# Exploring a minibinder's interface with FwdD-2

The starting design is a helical minibinder of 84 residues that lies across strands and loops of its target, formylmethanofuran dehydrogenase subunit D (FwdD-2).

Target sequence: MAKSFILITGRTTKQGRTIHLGKQAKDYIDEVSALEMNPADMEALQVKEGDRVRLRTDHGSSVVRCKKGTVPPGLLFIAYGQFVNALVGPDTQGTGMPNTKGIEVEVEKDDSG

Starting binder: MTNEEKLRRHLERYLRNHSARAALEHLIMVVGMLAKRDEDNAREYRRLYRRAKRLGKRYKNDPEKLREIFYETMEELLYIIFHQ

Co-folded model of the target and the binder:
Amino acid sequence: MAKSFILITGRTTKQGRTIHLGKQAKDYIDEVSALEMNPADMEALQVKEGDRVRLRTDHGSSVVRCKKGTVPPGLLFIAYGQFVNALVGPDTQGTGMPNTKGIEVEVEKDDSG
Amino acid sequence: MTNEEKLRRHLERYLRNHSARAALEHLIMVVGMLAKRDEDNAREYRRLYRRAKRLGKRYKNDPEKLREIFYETMEELLYIIFHQ
């Protein structure tokens, strides 16, 4: 069930527009918890738009929601936020260096509902 | 292995599994996606996207040149992601 991907992150325009509502506001949370996946990868994992998936690294895990995206197969995108922070190690958080954008993650469907 | 090395290997897999033209088209998609999604580096990604598309069209029937363009584009992409 779990598959390995390269996760790319960045600050998005919508994240910038919604952060003033507070980092707990629904619109901000929705933006920073939306994992963009290629439709073929979604089909392979048997997930659909809005389904929850678990991302896992050596440093931790995070549950996010799938969104169809234009990312190529094998790649993922998610905006910077608390859901990415759970996946990164202290060096990445301490440096703030852009080189944390390509993170190897395992992805699996989260059926806890 | 660094995350940069992991992504490089992932992108190079396009060339192992596809024609030079198809591999370059896939790489251009990555650059284009980042140009739309990563506000901080959008200008650099757009410049790279336009250059790669132009060169890919110009050398459409030259697989050796397309492979050169792929590697040049990949290295610039990795620089923007990991070193800007």

The binder's first helix rests against target I6, G102 and E104, while its second covers a hydrophobic patch that includes target I8, L75 and F77. The following acidic loop meets target R11 and K101, and the fourth helix lies over target N99 and K101.

All structures and outcomes here come from computed predictions of the interface, not from binding measurements. Each round makes one replacement in the parent, the best design so far. Residues belong to the binder unless marked as the target's.

## The end of helix 2

Round 1: What does R37N, a shorter and uncharged side chain, do?

Prediction: The variant ranks far higher and becomes the parent. Arginine forms salt bridges with target E31 and E36; asparagine gives these up but stays against target F77. Contacts shift elsewhere, with M33 reaching target I8 and N3 hydrogen bonding to the backbone of target N99. The smaller residue may let the whole binder settle more favorably.

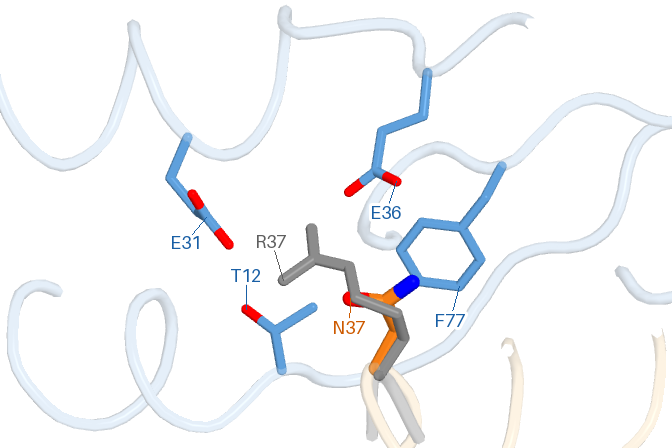
R37N is shown with the old side chain in gray, the new one in orange, and target T12, E31, E36 and F77 in blue. These views use one predicted model apiece and draw its polar contacts as dashes; only those that persist from model to model count as bonds in the text.

Round 2: What if N37K returns a positive charge to this position?

Prediction: It is predicted to bind far worse. Lysine keeps the contact with target F77 and pairs with target E36, but it also approaches the positive target K67, and those new N3 and M33 contacts disappear. Long cationic side chains seem to fit poorly despite their salt bridges.

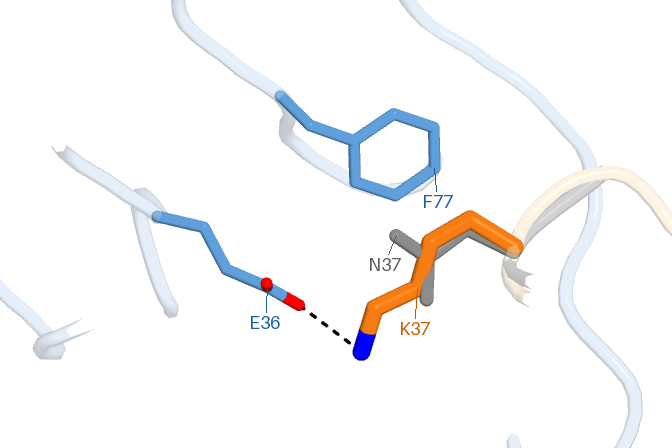
N37K is shown beside target E36 and F77.

Round 3: How does the neighboring charge reversal K36E fare?

Prediction: It ranks lower. Both side chains only graze target T70, so direct contacts do not explain the drop.

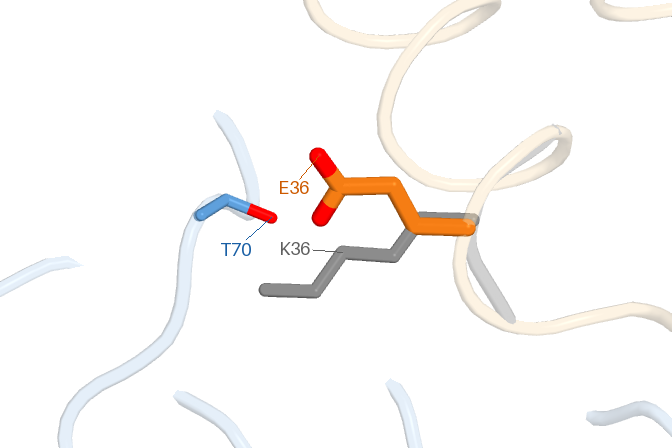
K36E appears near target T70.

## The acidic loop and helix 4

Round 4: What happens with E39P in the loop?

Prediction: Proline is predicted to destabilize the complex greatly. The backbone hydrogen bond between E39 and target R11 vanishes, leaving only a glancing contact. Proline lacks an amide hydrogen and restricts the backbone, either of which could break this pairing.

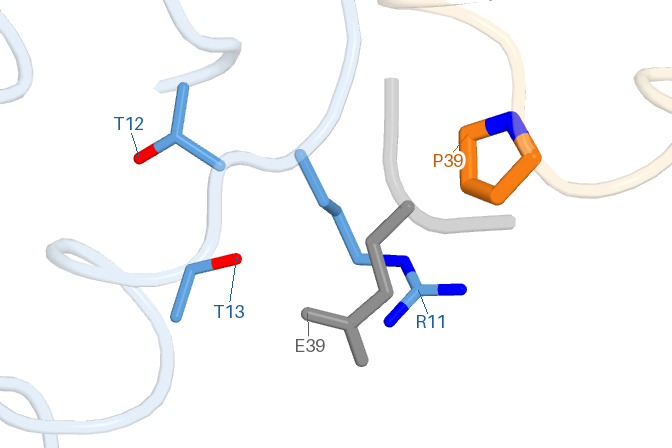
E39P is drawn with target R11, T12 and T13.

Round 5: How does helix 4 respond to I81E?

Prediction: The design ranks far lower. Glutamate still lies against target K101 but forms no salt bridge. The backbone hydrogen bond from position 81 to target N99 is lost, as is F82's contact with that residue, suggesting that the helix end shifts.

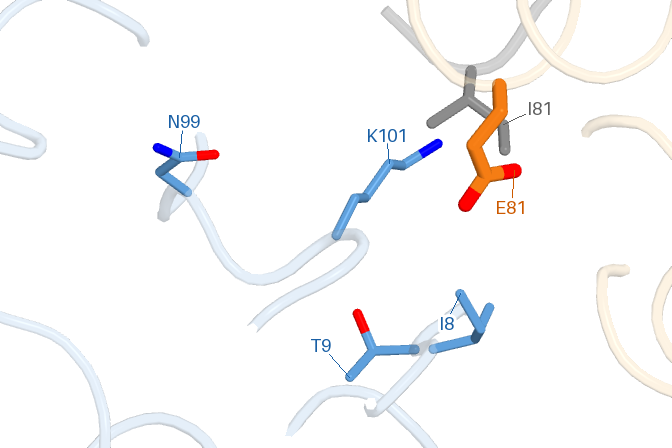
I81E is shown among target I8, T9, N99 and K101.

Round 6: What comes of D40E, which keeps the loop's charge?

Prediction: This is predicted to be strongly deleterious. Aspartate makes a salt bridge with target R11, whereas glutamate scarcely meets it. One extra methylene apparently puts the carboxylate out of position.

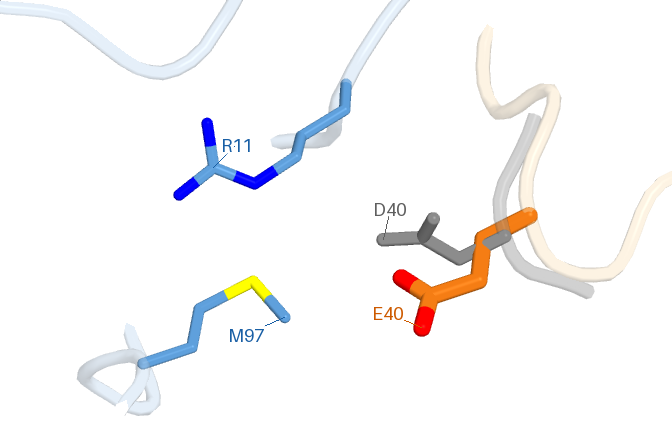
D40E appears with target R11 and M97.

## Helices 2 and 3

Round 7: What does the hydrophobic replacement N37I do?

Prediction: It is predicted to bind much worse. Isoleucine touches target F77 as asparagine does, but M33 loses that ring and E39 loses its backbone bond to target R11. The branched side chain may displace its neighbors.

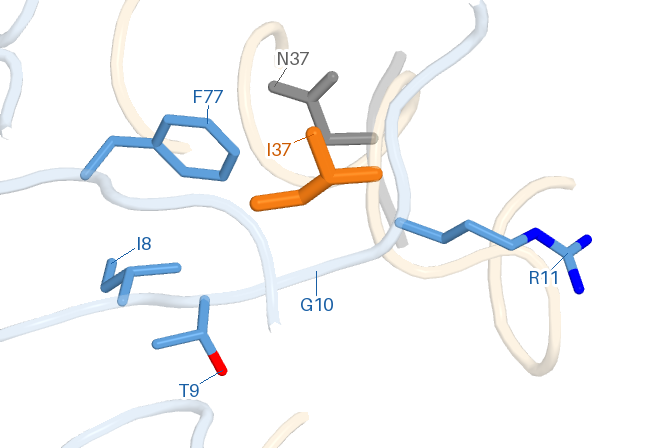
N37I is shown near target I8, R11 and F77, with the old binder laid onto the new pose.

Round 8: How does K36D compare with the parent?

Prediction: Aspartate ranks lower, and lysine's faint contact with target T70 lapses. Since both acids fare worse here, lysine's charge or its tendency to form helices may matter.

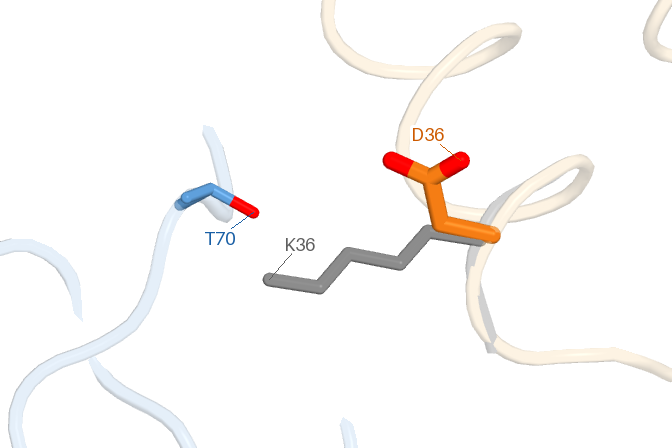
K36D is drawn beside target T70.

Round 9: What if K36G removes that side chain?

Prediction: Glycine is predicted to destabilize the complex greatly. It has no lasting target contact, and M33 and L34 come away from target I8 and K101, respectively. Glycine's flexibility may loosen the helix end, consistent with a structural role for lysine.

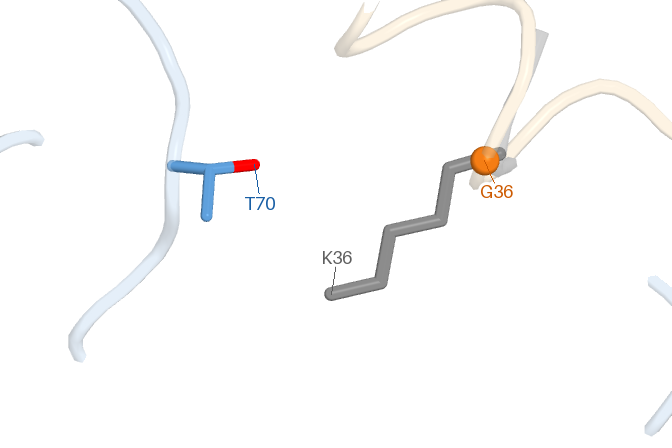
K36G is shown with target T70.

Round 10: Where does the small, polar replacement N37S rank?

Prediction: It ranks far lower. Serine still meets target F77, but contacts loosen elsewhere, including H10 with target I6 and L34 with target K101. Taken together, the variants suggest that position 37 needs asparagine's particular combination of size and polarity.

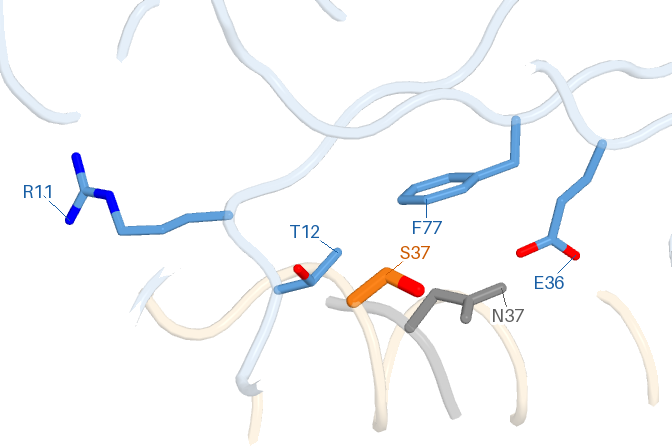
N37S appears among target R11, T12, E36 and F77.

Round 11: What follows when L34F adds an aromatic ring?

Prediction: The variant is predicted to bind worse. Phenylalanine keeps leucine's contact with target I8 but not with target K101, and the backbone hydrogen bonds from E39 and I81 are lost. The ring may be too bulky for this space.

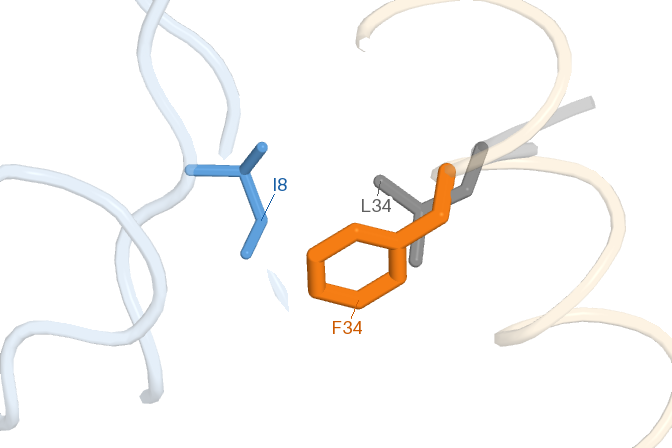
L34F is shown at target I8, with the old binder superimposed on the new pose.

Round 12: What is the effect of Y45Q in helix 3?

Prediction: It is predicted to be neutral, and the parent stays. Tyrosine only brushes target K101, and glutamine makes no persistent contact. Although E39 gains a hydrogen bond to target T13, position 45 itself appears peripheral.

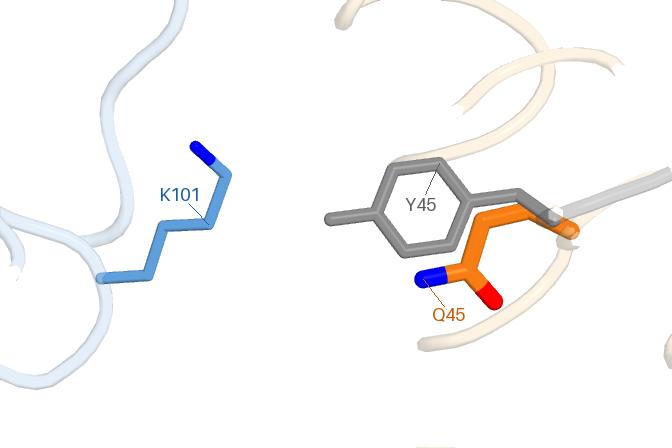
Y45Q is drawn near target K101.

## The terminal helices

Round 13: How does K6R in helix 1 fare?

Prediction: Arginine is predicted to stabilize the complex and is carried forward with N37. In the parent, lysine simply rests against target E104. Arginine adds a salt bridge there, contact with target I6 and a hydrogen bond to the backbone of target G102. Its broad guanidinium group probably helps by engaging several partners at once.

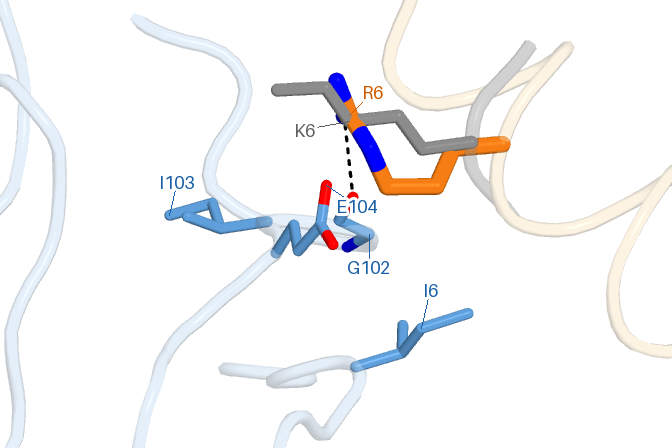
K6R appears with target I6, G102, I103 and E104.

Round 14: What does I81D do in this parent?

Prediction: It ranks about the same and is not kept. Like isoleucine, aspartate lies against target K101 without a salt bridge. Negative charge alone therefore seems not to explain the I81E result, although the parents differ: this one has no bond from position 81 to target N99 to lose.

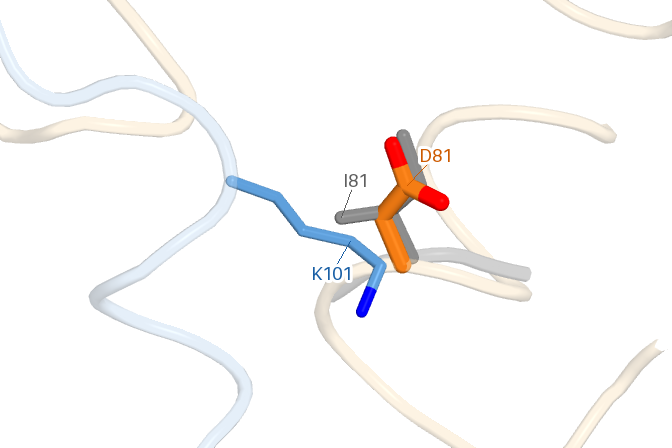
I81D is shown beside target K101.

## The hydrophobic patch

Round 15: What if V30T exchanges a methyl group for a hydroxyl in helix 2?

Prediction: The replacement is predicted to be beneficial and joins N37 and R6 in the parent. Valine touches target P72, while threonine touches target L75. No new hydrogen bond to the target appears, so a better fit is possible, but the contacts do not establish the cause.

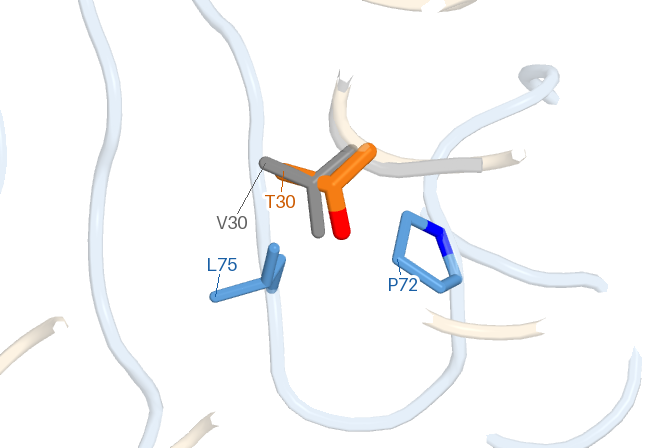
V30T is drawn with target P72 and L75.

Round 16: How does threonine fare in helix 1, as L7T?

Prediction: It ranks far lower. Leucine reaches target I8, whereas threonine meets target I6, which R6 no longer touches. N3 also loses its hydrogen bond to target N99. The longer nonpolar side chain probably helps seat this helix.

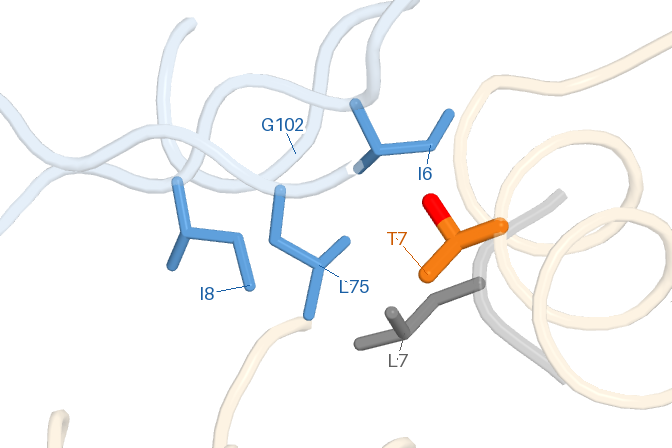
L7T appears among target I6, I8, L75 and G102.

## The loop after helix 2

Round 17: What results from D38Y?

Prediction: The design is predicted to bind far worse. Tyrosine trades the salt bridge with target K101 for contact with target G10 and F77. L7 and M33 both leave target I8, and N37 loses a hydrogen bond that it makes to target E36 in this parent. The ring's packing apparently cannot repay these losses.

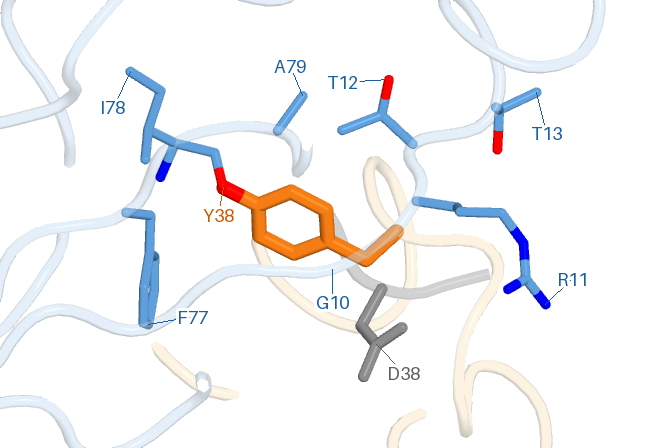
D38Y is shown near target G10, R11, T12 and F77.

Round 18: What happens when E39R reverses a loop charge?

Prediction: The change is predicted to be neutral, so the parent is retained. Arginine preserves the backbone bond with target R11 and lies against target R11 and T12, perhaps offsetting the repulsion between the two arginines. Alongside E39P, this suggests that the backbone matters more here than the charge.

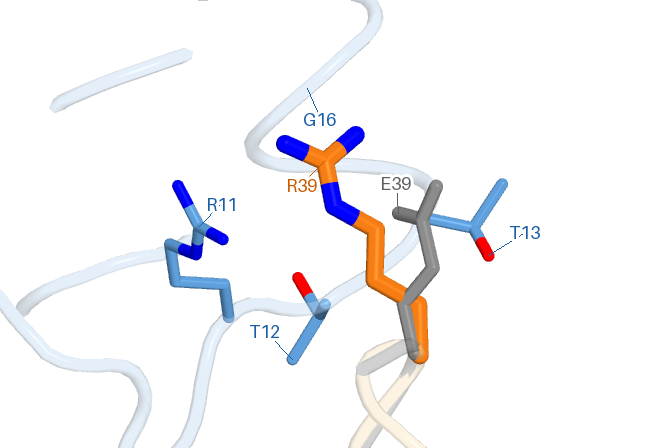
E39R is drawn with target R11, T12, T13 and G16.

## The whole interface

The best design combines K6R, V30T and R37N. It ranks far higher than the start, and its interface is predicted with confidence.

Final binder: MTNEERLRRHLERYLRNHSARAALEHLIMTVGMLAKNDEDNAREYRRLYRRAKRLGKRYKNDPEKLREIFYETMEELLYIIFHQ

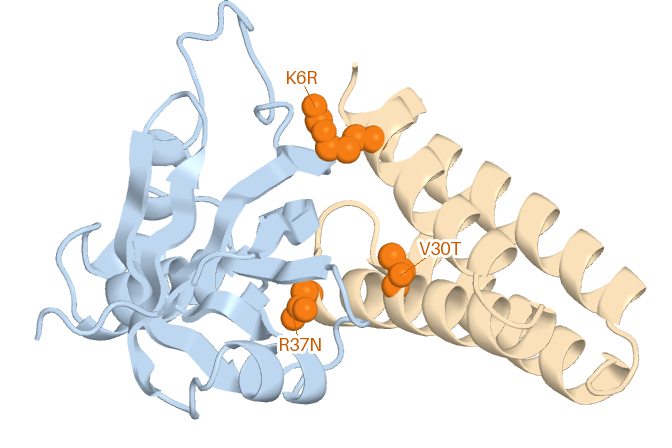
The final complex has the target in pale blue and the binder in pale orange, with side chains that differ from the start as orange spheres.

What does this target want from a binder?

The predictions favor nonpolar side chains of moderate bulk over target I8, supplied by L7, M33 and L34, with M33 also covering target F77. Beside this patch, they prefer threonine to valine at position 30, against target L75, and asparagine at 37, against target E36 and F77.

Among the polar contacts, they favor arginine at 6 for target G102 and E104, aspartates at 38 and 40 for target K101 and R11, respectively, and a backbone at 39 that can pair with target R11. Lysine is preferred at 36 despite its scant contact.

The predictions argue against long cations, isoleucine or serine at 37, acids or glycine at 36, aromatic rings at 34 or 38, threonine at 7, proline at 39, and glutamate at 40 or 81. Overall, they favor side chains that leave the surrounding contacts in place, even over ones that offer an extra salt bridge.